The target is a DRBM domain-containing protein from Sistotremastrum, possibly represented here by a single domain. The site spans several strands, their adjoining loops and part of a helix, and the binder is a 117-residue nanobody. All structures and binding effects described here are computed, and none is measured.

Target sequence: MDRLKTAIKEYTFSTSRNYLDQVNELAQQKQIDLTWGESRNGPNHDVVWQAWPIVAGKAYPDYNRAGKNIQEAKRNSAQEMISIQGTETK

Starting nanobody: EVQLVESGGGLVQPGGSLRLSCAASGGIDRYFPLGWFRQAPGKEREFVAAIIMGSDGTAYADSVKGRFTISADNSKNTAYLQMNSLKPEDTAVYYCAKDWSPTSKDWGQGTLVTVSS

The two are predicted to dock like this:
């Protein structure tokens, strides 16, 4: 997590692209193992998803966020990672 | 660190209503998940309802849909579960949770709801 936090602080995020894609690309560029935990509740037609980062095999539930689909949940989690680590320019 | 405290359980007659509260001790970030689960004696814990804080996103188990309503008051960092048309099968300990992964959740004491004549 510390290497990823440093990379996020130094990176200039674009507001024209979703932050999930940018965080995933940044982790790849820095050779940081980043994957995403996923969980859902509710029937298939009425569901809330959760997502959280897994960095080098360790889950970080402080960044657990929700959405009505898994991509939305991951985007919200990634946006929280960016907001906590540093100033974002929009 | 956010801590959650459940309250509002009690004894109620079939057809009655109760409102459960889930109060957070810290600030709640946008898109923060809160969920209600319940467990009757001898049964598995089951999902009841969830809300995405700071948005209108909700989900309900089929067994409670139309009878229970989850809502939030962001100014009080509190989620509510309004339970109407209660049935004996709704009798359970009700838990509020922010992380509902089976292996990482700390489940509190919960609040008991008993629906009985």
């Amino acid at each position: 997590m510390d290497r990823l936090k440093t990379a996020i602080k130094e990176y200039t995020f674009s507001t024209s692209r979703n932050y999930l894609d940018q965080v995933n690309e940044l982790a790849q560029q820095k050779q940081i193992d980043l994957t995403w935990g996923e969980s859902r509740n509710g029937p298939n037609h009425d569901v809330v998803w959760q997502a959280w980062p897994i960095v080098a095999g360790k889950a970080y539930p402080d960044y657990n966020r929700a959405g009505k689909n898994i991509q939305e949940a991951k985007r919200n989690s990634a946006q929280e990672m960016i907001s906590i680590q540093g100033t974002e320019t929009k | 660190e956010v801590q959650l405290v459940e309250s509002g359980g009690g004894l109620v007659q079939p057809g009655g209503s109760l409102r459960l509260s889930c109060a957070a001790s810290g600030g709640i970030d946008r898109y923060f998940p809160l969920g209600w689960f319940r467990q009757a004696p001898g049964k598995e814990r089951e999902f009841v309802a969830a809300i995405i804080m700071g948005s209108d996103g909700t989900a309900y188990a089929d067994s409670v849909k139309g009878r229970f309503t989850i809502s939030a008051d962001n100014s009080k960092n509190t989620a509510y579960l309004q339970m109407n048309s209660l049935k004996p099968e709704d009798t359970a300990v009700y838990y509020c949770a922010k992380d509902w992964s089976p292996t990482s959740k700390d489940w509190g004491q919960g609040t008991l709801v008993t629906v009985s004549s």

Numbering is sequential along each chain, with no antibody scheme. Mutated positions belong to the binder, and the residues they contact belong to the target. Each candidate is built on and compared with the template, the best design so far.

The first candidate is F32L/I52M/D99H/W100Q. I52 in CDR2 rests on target V48, A66, G67 and K68, and W100 in CDR3 on N41, V48 and Q50, while F32 in CDR1 and D99 in CDR3 make only marginal contact. The predicted effect is strongly negative. No reliable pose emerges, perhaps because two hydrophobic packing residues change at once.

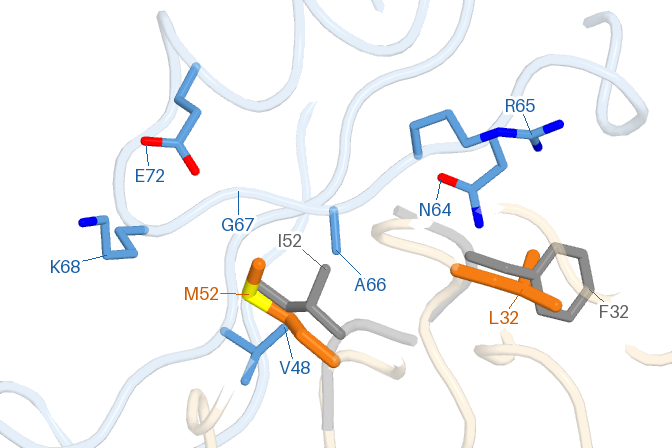
I52M and F32L near target V48 and R65 to K68, with old side chains gray, new ones orange and target residues blue. Each close-up shows one of several predicted models, with close polar atoms joined by dashes; only those that persist from model to model count as bonds in the text.

D29A/I52E/A59M/W100V alters the same two packing residues, along with D29, which forms a salt bridge with target R65, and binder A59, which lies against D46, V47 and V48. Computed binding drops sharply, and the model cannot place the nanobody with confidence. Losing an ion pair and putting a carboxylate beside valine are both plausible costs.

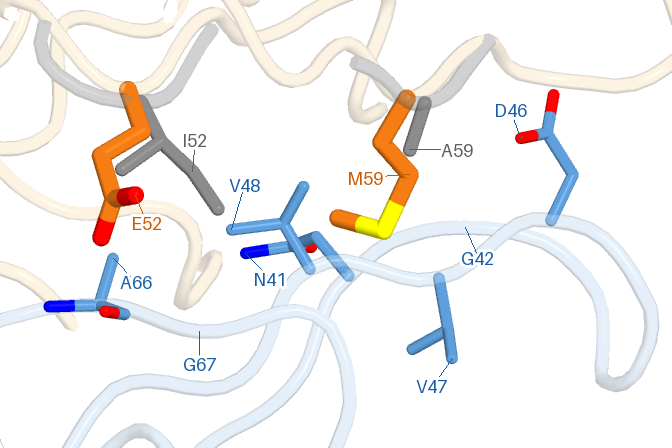
I52E and A59M, overlaid on the template's pose, with target D46 to V48, A66 and G67.

Y31S/A59H pairs another change at binder A59 with one in CDR1, where Y31 contacts target R65 and N76 and hydrogen-bonds to A66, backbone to backbone. This candidate ranks far lower and has no dependable pose. Serine may leave too little surface, or histidine may crowd the alanine's space.

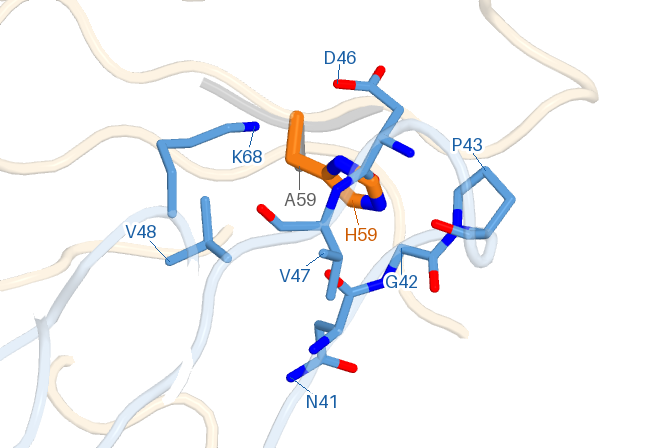
A59H, overlaid on the template's pose, near target D46, V47 and V48.

In P33I/D99N, the proline being replaced lies on target A66, and the aspartate only grazes Q50, P61 and N64. Predicted affinity is higher, and this becomes the template. I33 reaches V48 and Q50, while N99 packs against N64 and hydrogen-bonds with it. Binder D56 gains a salt bridge to target K68, and binder R30 and W100 gain hydrogen bonds, although some packing is lost elsewhere. A larger hydrophobe and a neutral amide probably suit these uncharged partners, but their contributions cannot be separated.

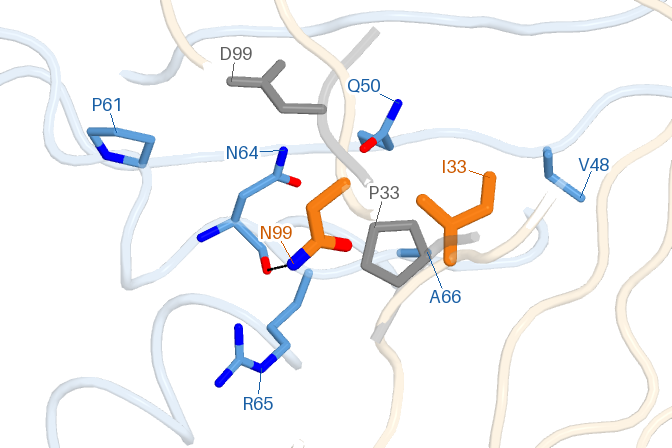
P33I and D99N among target V48, Q50, N64 and A66.

Y31L/N99R replaces the tyrosine on target A66 and N76 and the asparagine bonded to N64. Computed binding is essentially unchanged, so the template stays. L31 preserves the tyrosine's contacts. R99 still lies on N64 and bonds to the backbone of target D62, a gain possibly offset by the nearby positive charge of R65.

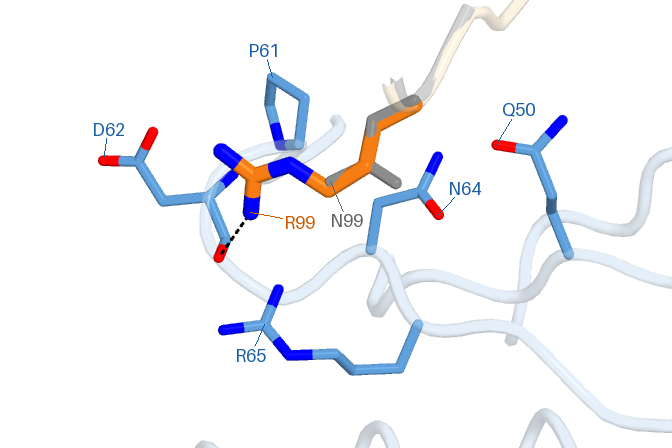
N99R with target D62, N64 and R65.

D29Y/Y31T/G57R/N99Y changes the residues that engage target R65, A66 and N64, plus a CDR2 glycine that skims V48 and K68. The modelled interaction gets much weaker, with no credible pose. The lost salt bridge or an arginine near K68 could contribute, though no single cause is identifiable.

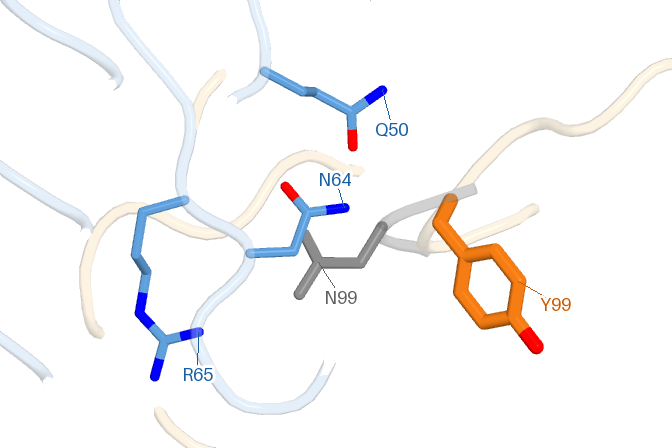
N99Y, overlaid on the template's pose, beside target Q50, N64 and R65.

Y31P/G57Q revisits that glycine and the tyrosine whose backbone pairs with target A66. Predicted affinity is far lower, and the placement is uncertain. Proline lacks an amide hydrogen and restricts the backbone, so it may disrupt the pairing.

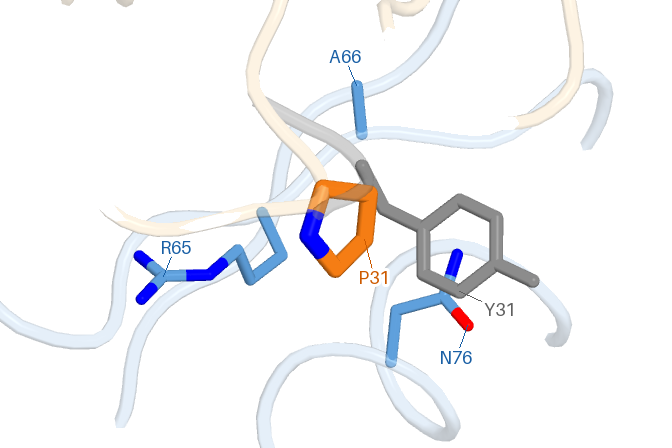
Y31P near target R65, A66 and N76.

G57S/N99D gives the glycine near target K68 a small side chain and returns the asparagine on N64 to aspartate. The candidate ranks much lower. S57 now touches K68, while binder I52 loses that contact and binder D56 its salt bridge. D99 keeps only a backbone hydrogen bond to N64. Serine may displace its neighbors, and aspartate cannot donate the side-chain hydrogen bond that asparagine can.

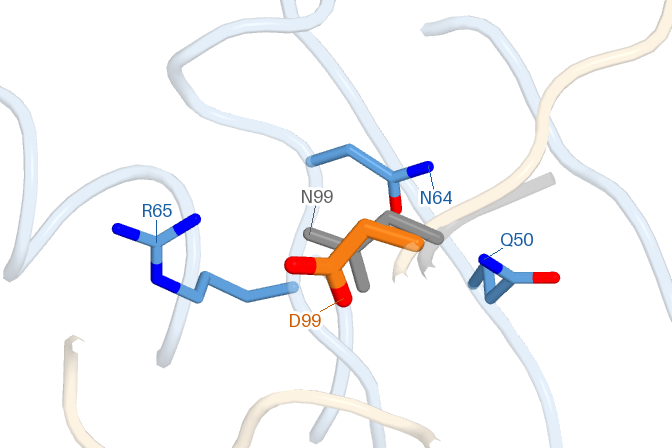
N99D with target Q50, N64 and R65.

A59R/S104L enlarges the binder alanine against target D46 to V48 and a CDR3 serine on P61. Computed binding goes down steeply, leaving no trustworthy pose. Like the methionine and histidine tried at binder position 59, arginine may be too bulky, although it too comes with another mutation.

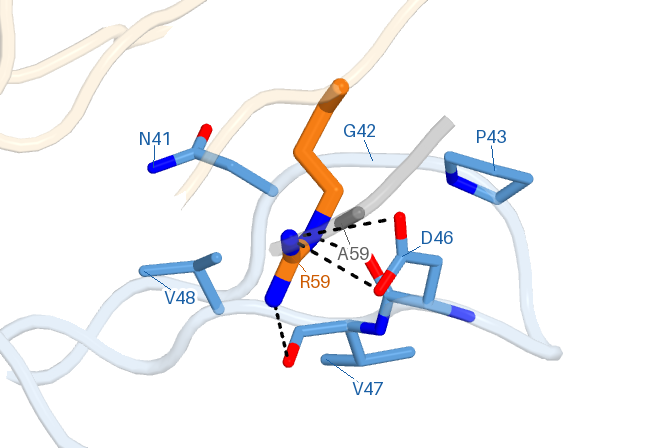
A59R near target P43, D46, V47 and V48.

Y31H/I52M exchanges the ring on target N76 and the isoleucine spanning V48 and A66 to K68. The predicted effect is heavily negative, and no pose is well supported. Histidine is more polar and methionine more flexible, and either could loosen the packing.

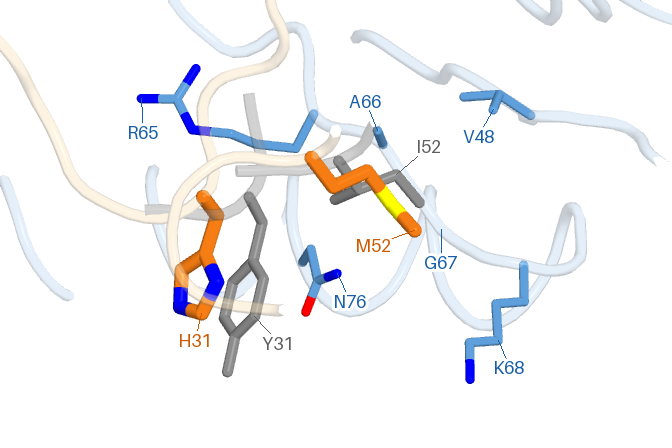
I52M and Y31H with target V48, A66, K68 and N76.

Y31F/T58K/S101A/T103Y touches all three CDRs. Y31 meets target A66 and N76, T58 brushes D46 to V48, S101 lies on W52, and T103 on target A59. The modelled interaction gets stronger, and all four mutations enter the template. F31 retains the tyrosine's contacts, and K58 and Y103 touch only lightly. A101 packs against Q50 and W52 and makes backbone hydrogen bonds to Q50 and N64. This suggests that a methyl group lets CDR3 seat closely, though the alanine is not tested alone.

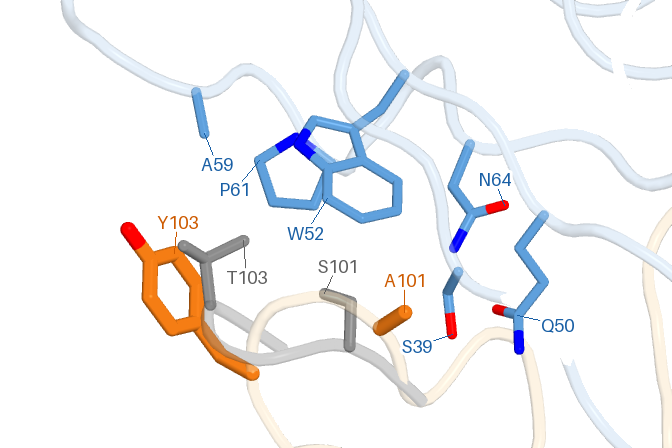
S101A and T103Y near target Q50, W52, A59, P61 and N64.

F31L/A101G shrinks the phenylalanine on target N76 and the alanine on Q50 and W52. Predicted affinity is lower. L31 keeps the same partners, but G101 loses the packing and hydrogen bonds. Since leucine was tolerated at 31 earlier, the missing methyl and added flexibility are the likelier cause.

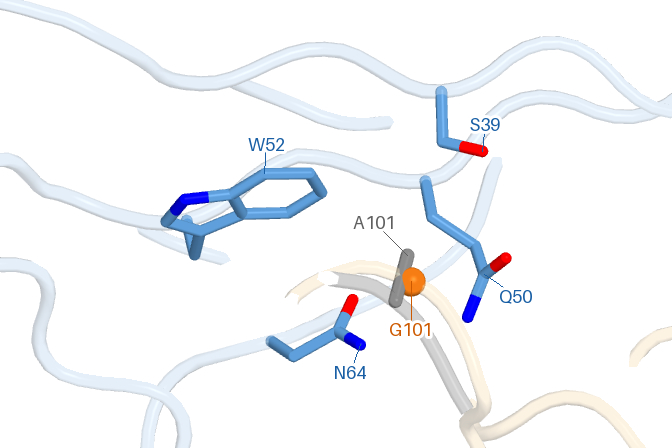
A101G beside target S39, Q50, W52 and N64.

R30Y/A101N changes that same alanine and a CDR1 arginine whose backbone bonds to target R65. Computed binding goes down. Y30 preserves the bond, whereas N101 stays on W52 but loses its bonds to Q50 and N64. The larger, polar side chain probably keeps the loop from seating.

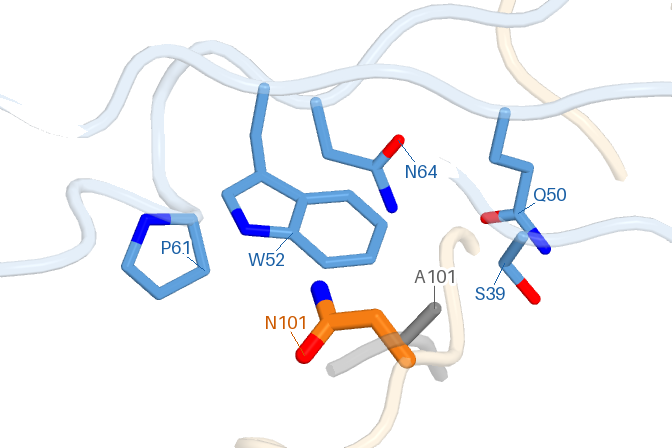
A101N with target Q50, W52 and N64.

D29E/R30G alters both the salt bridge and the backbone bond to target R65. The candidate ranks about level with the template, which is retained. Both new residues only graze R65, and binder I33 regains contact with V48. Those two bonds thus appear dispensable in this setting.

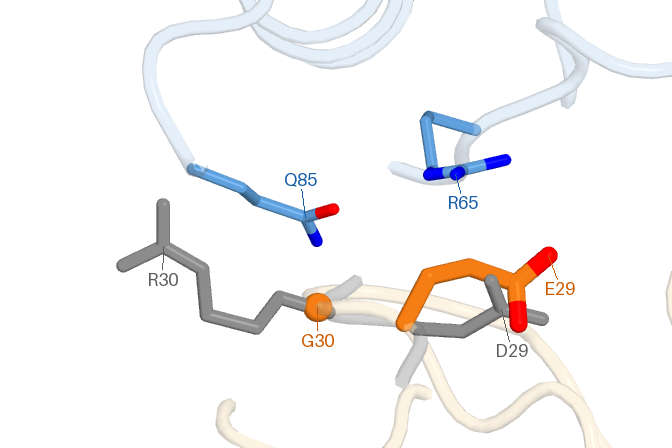
D29E and R30G near target R65 and Q85.

F31K/W100N replaces two aromatics, one on target A66 and N76, the other packed and bonded at N41 and Q50. The modelled interaction gets weaker. Both new residues scarcely reach the target, and the backbone pairing with A66 disappears. Lost ring surface is a likely cost, perhaps compounded by lysine's charge near R65.

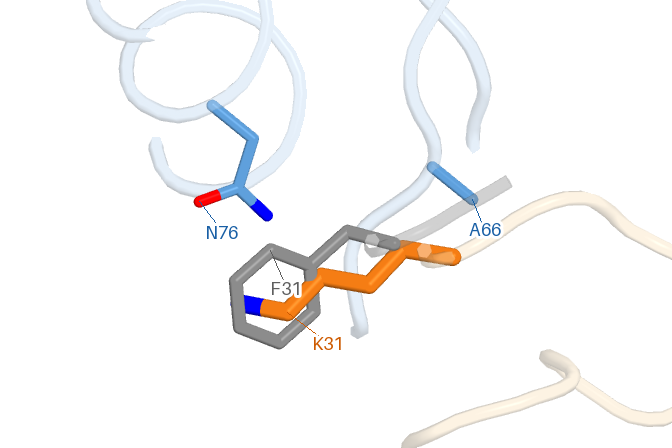
F31K with target A66 and N76.

I28L/R30K makes two conservative changes in CDR1, where I28 has no persistent target contact and R30 bonds through its backbone to target R65. The predicted effect is positive, and the pair is carried forward. L28 remains out of contact and K30 only skims R65, so their own contacts do not explain the gain. Binder F31 and F32 now pack on R65, and binder I33 on A66, suggesting that the loop settles differently.

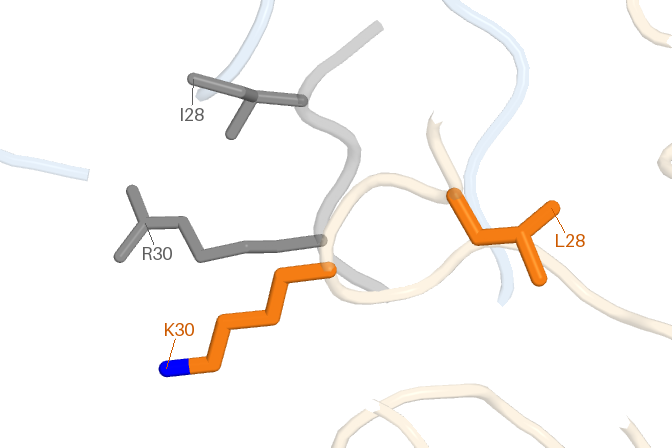
R30K and I28L, with no target residue close enough to be drawn.

I52V/A101V shortens the isoleucine on target V48 and A66 to K68 and enlarges the alanine on Q50 and W52. This candidate ranks lower. V52 no longer reaches K68. V101 adds contact with S39, but neither it nor binder W100 keeps a backbone bond to Q50. One valine seems too short and the other too broad.

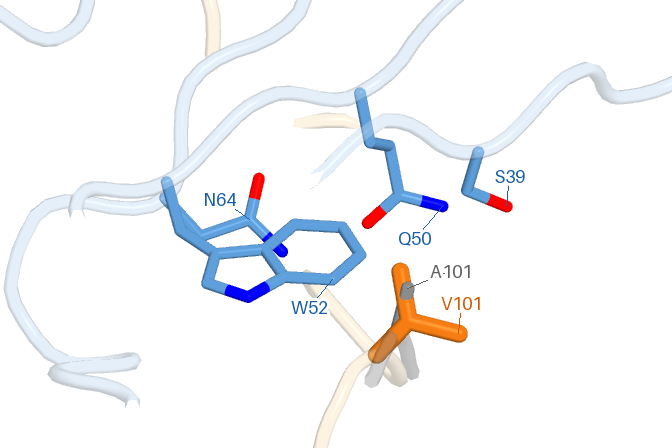
A101V among target S39, Q50, W52 and N64.

D29E/F31Y/I52L/A101S makes modest changes to the salt bridge with target R65, the ring on R65 and N76, and the packing on V48 and W52. Predicted affinity is much lower, with no reliable pose. Glutamate, tyrosine and serine have each been tolerated at these positions, which casts suspicion on leucine's different branching, though the combination could be responsible.

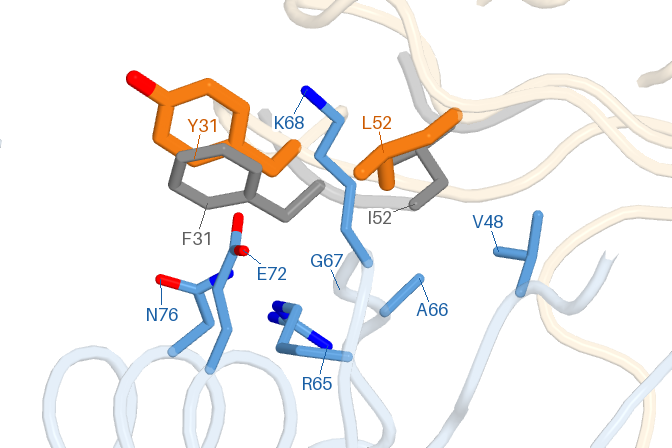
I52L and F31Y with target V48, R65, A66, K68 and N76.

D29Q/D56E/N99I/P102K alters the salt bridges to target R65 and K68, the asparagine on N64, and a CDR3 proline lying on W52 and P61. Computed binding falls a long way. Q29 still hydrogen-bonds to R65, but E56 loses K68, I99 shifts to N41 and Q50, and K102 merely brushes S39. CDR3 appears to slip out of register, possibly through losing the rigid proline and the amide together.

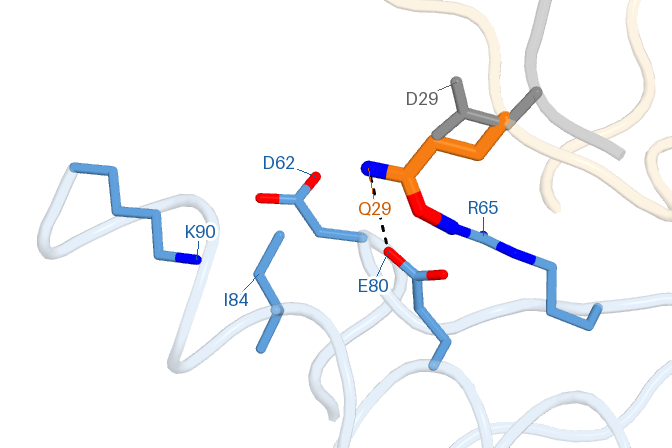
D29Q near target R65 and E80.

The best design overall is the template made by I28L/R30K, which also carries P33I/D99N and Y31F/T58K/S101A/T103Y. It ranks far higher than the starting nanobody, and its interface is predicted with confidence.

Final sequence: EVQLVESGGGLVQPGGSLRLSCAASGGLDKFFILGWFRQAPGKEREFVAAIIMGSDGKAYADSVKGRFTISADNSKNTAYLQMNSLKPEDTAVYYCAKNWAPYSKDWGQGTLVTVSS

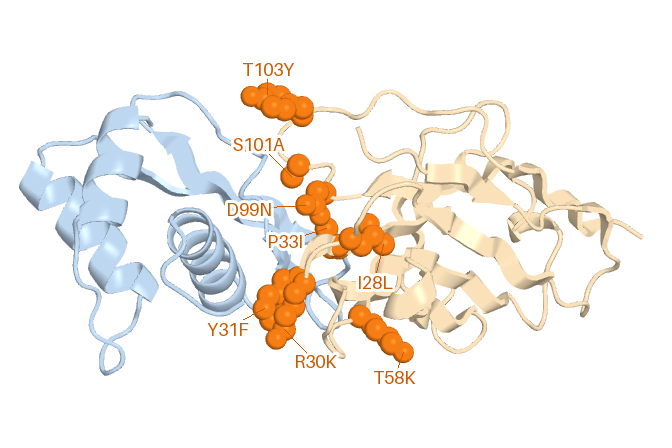
The final complex, with the target pale blue, the binder pale orange and side chains that differ from the start as orange spheres.

The predictions favor a binder that combines close nonpolar packing with backbone hydrogen bonds, although every preference is inferred from grouped mutations. In CDR1, they favor phenylalanine at 31, against target R65 and N76 with its backbone paired to A66, and isoleucine at 33, on Q50 and A66. In CDR2, they favor isoleucine at 52 and alanine at 59 around target V48, glycine at 57, and aspartate at 56 to meet K68. In CDR3, they favor asparagine at 99 for target N64, tryptophan at 100 for N41, and alanine at 101 followed by proline against W52. The unmutated framework adds binder F47 on target N41 and G42, and binder Y60 and K65 bonded to target D46.

Binder position 30 and the salt bridge from 29 look more forgiving. The predictions argue against replacing I52 or W100, adding bulk at 57 or 59, placing proline or a small polar or charged residue at 31, and making 101 either smaller or larger than alanine.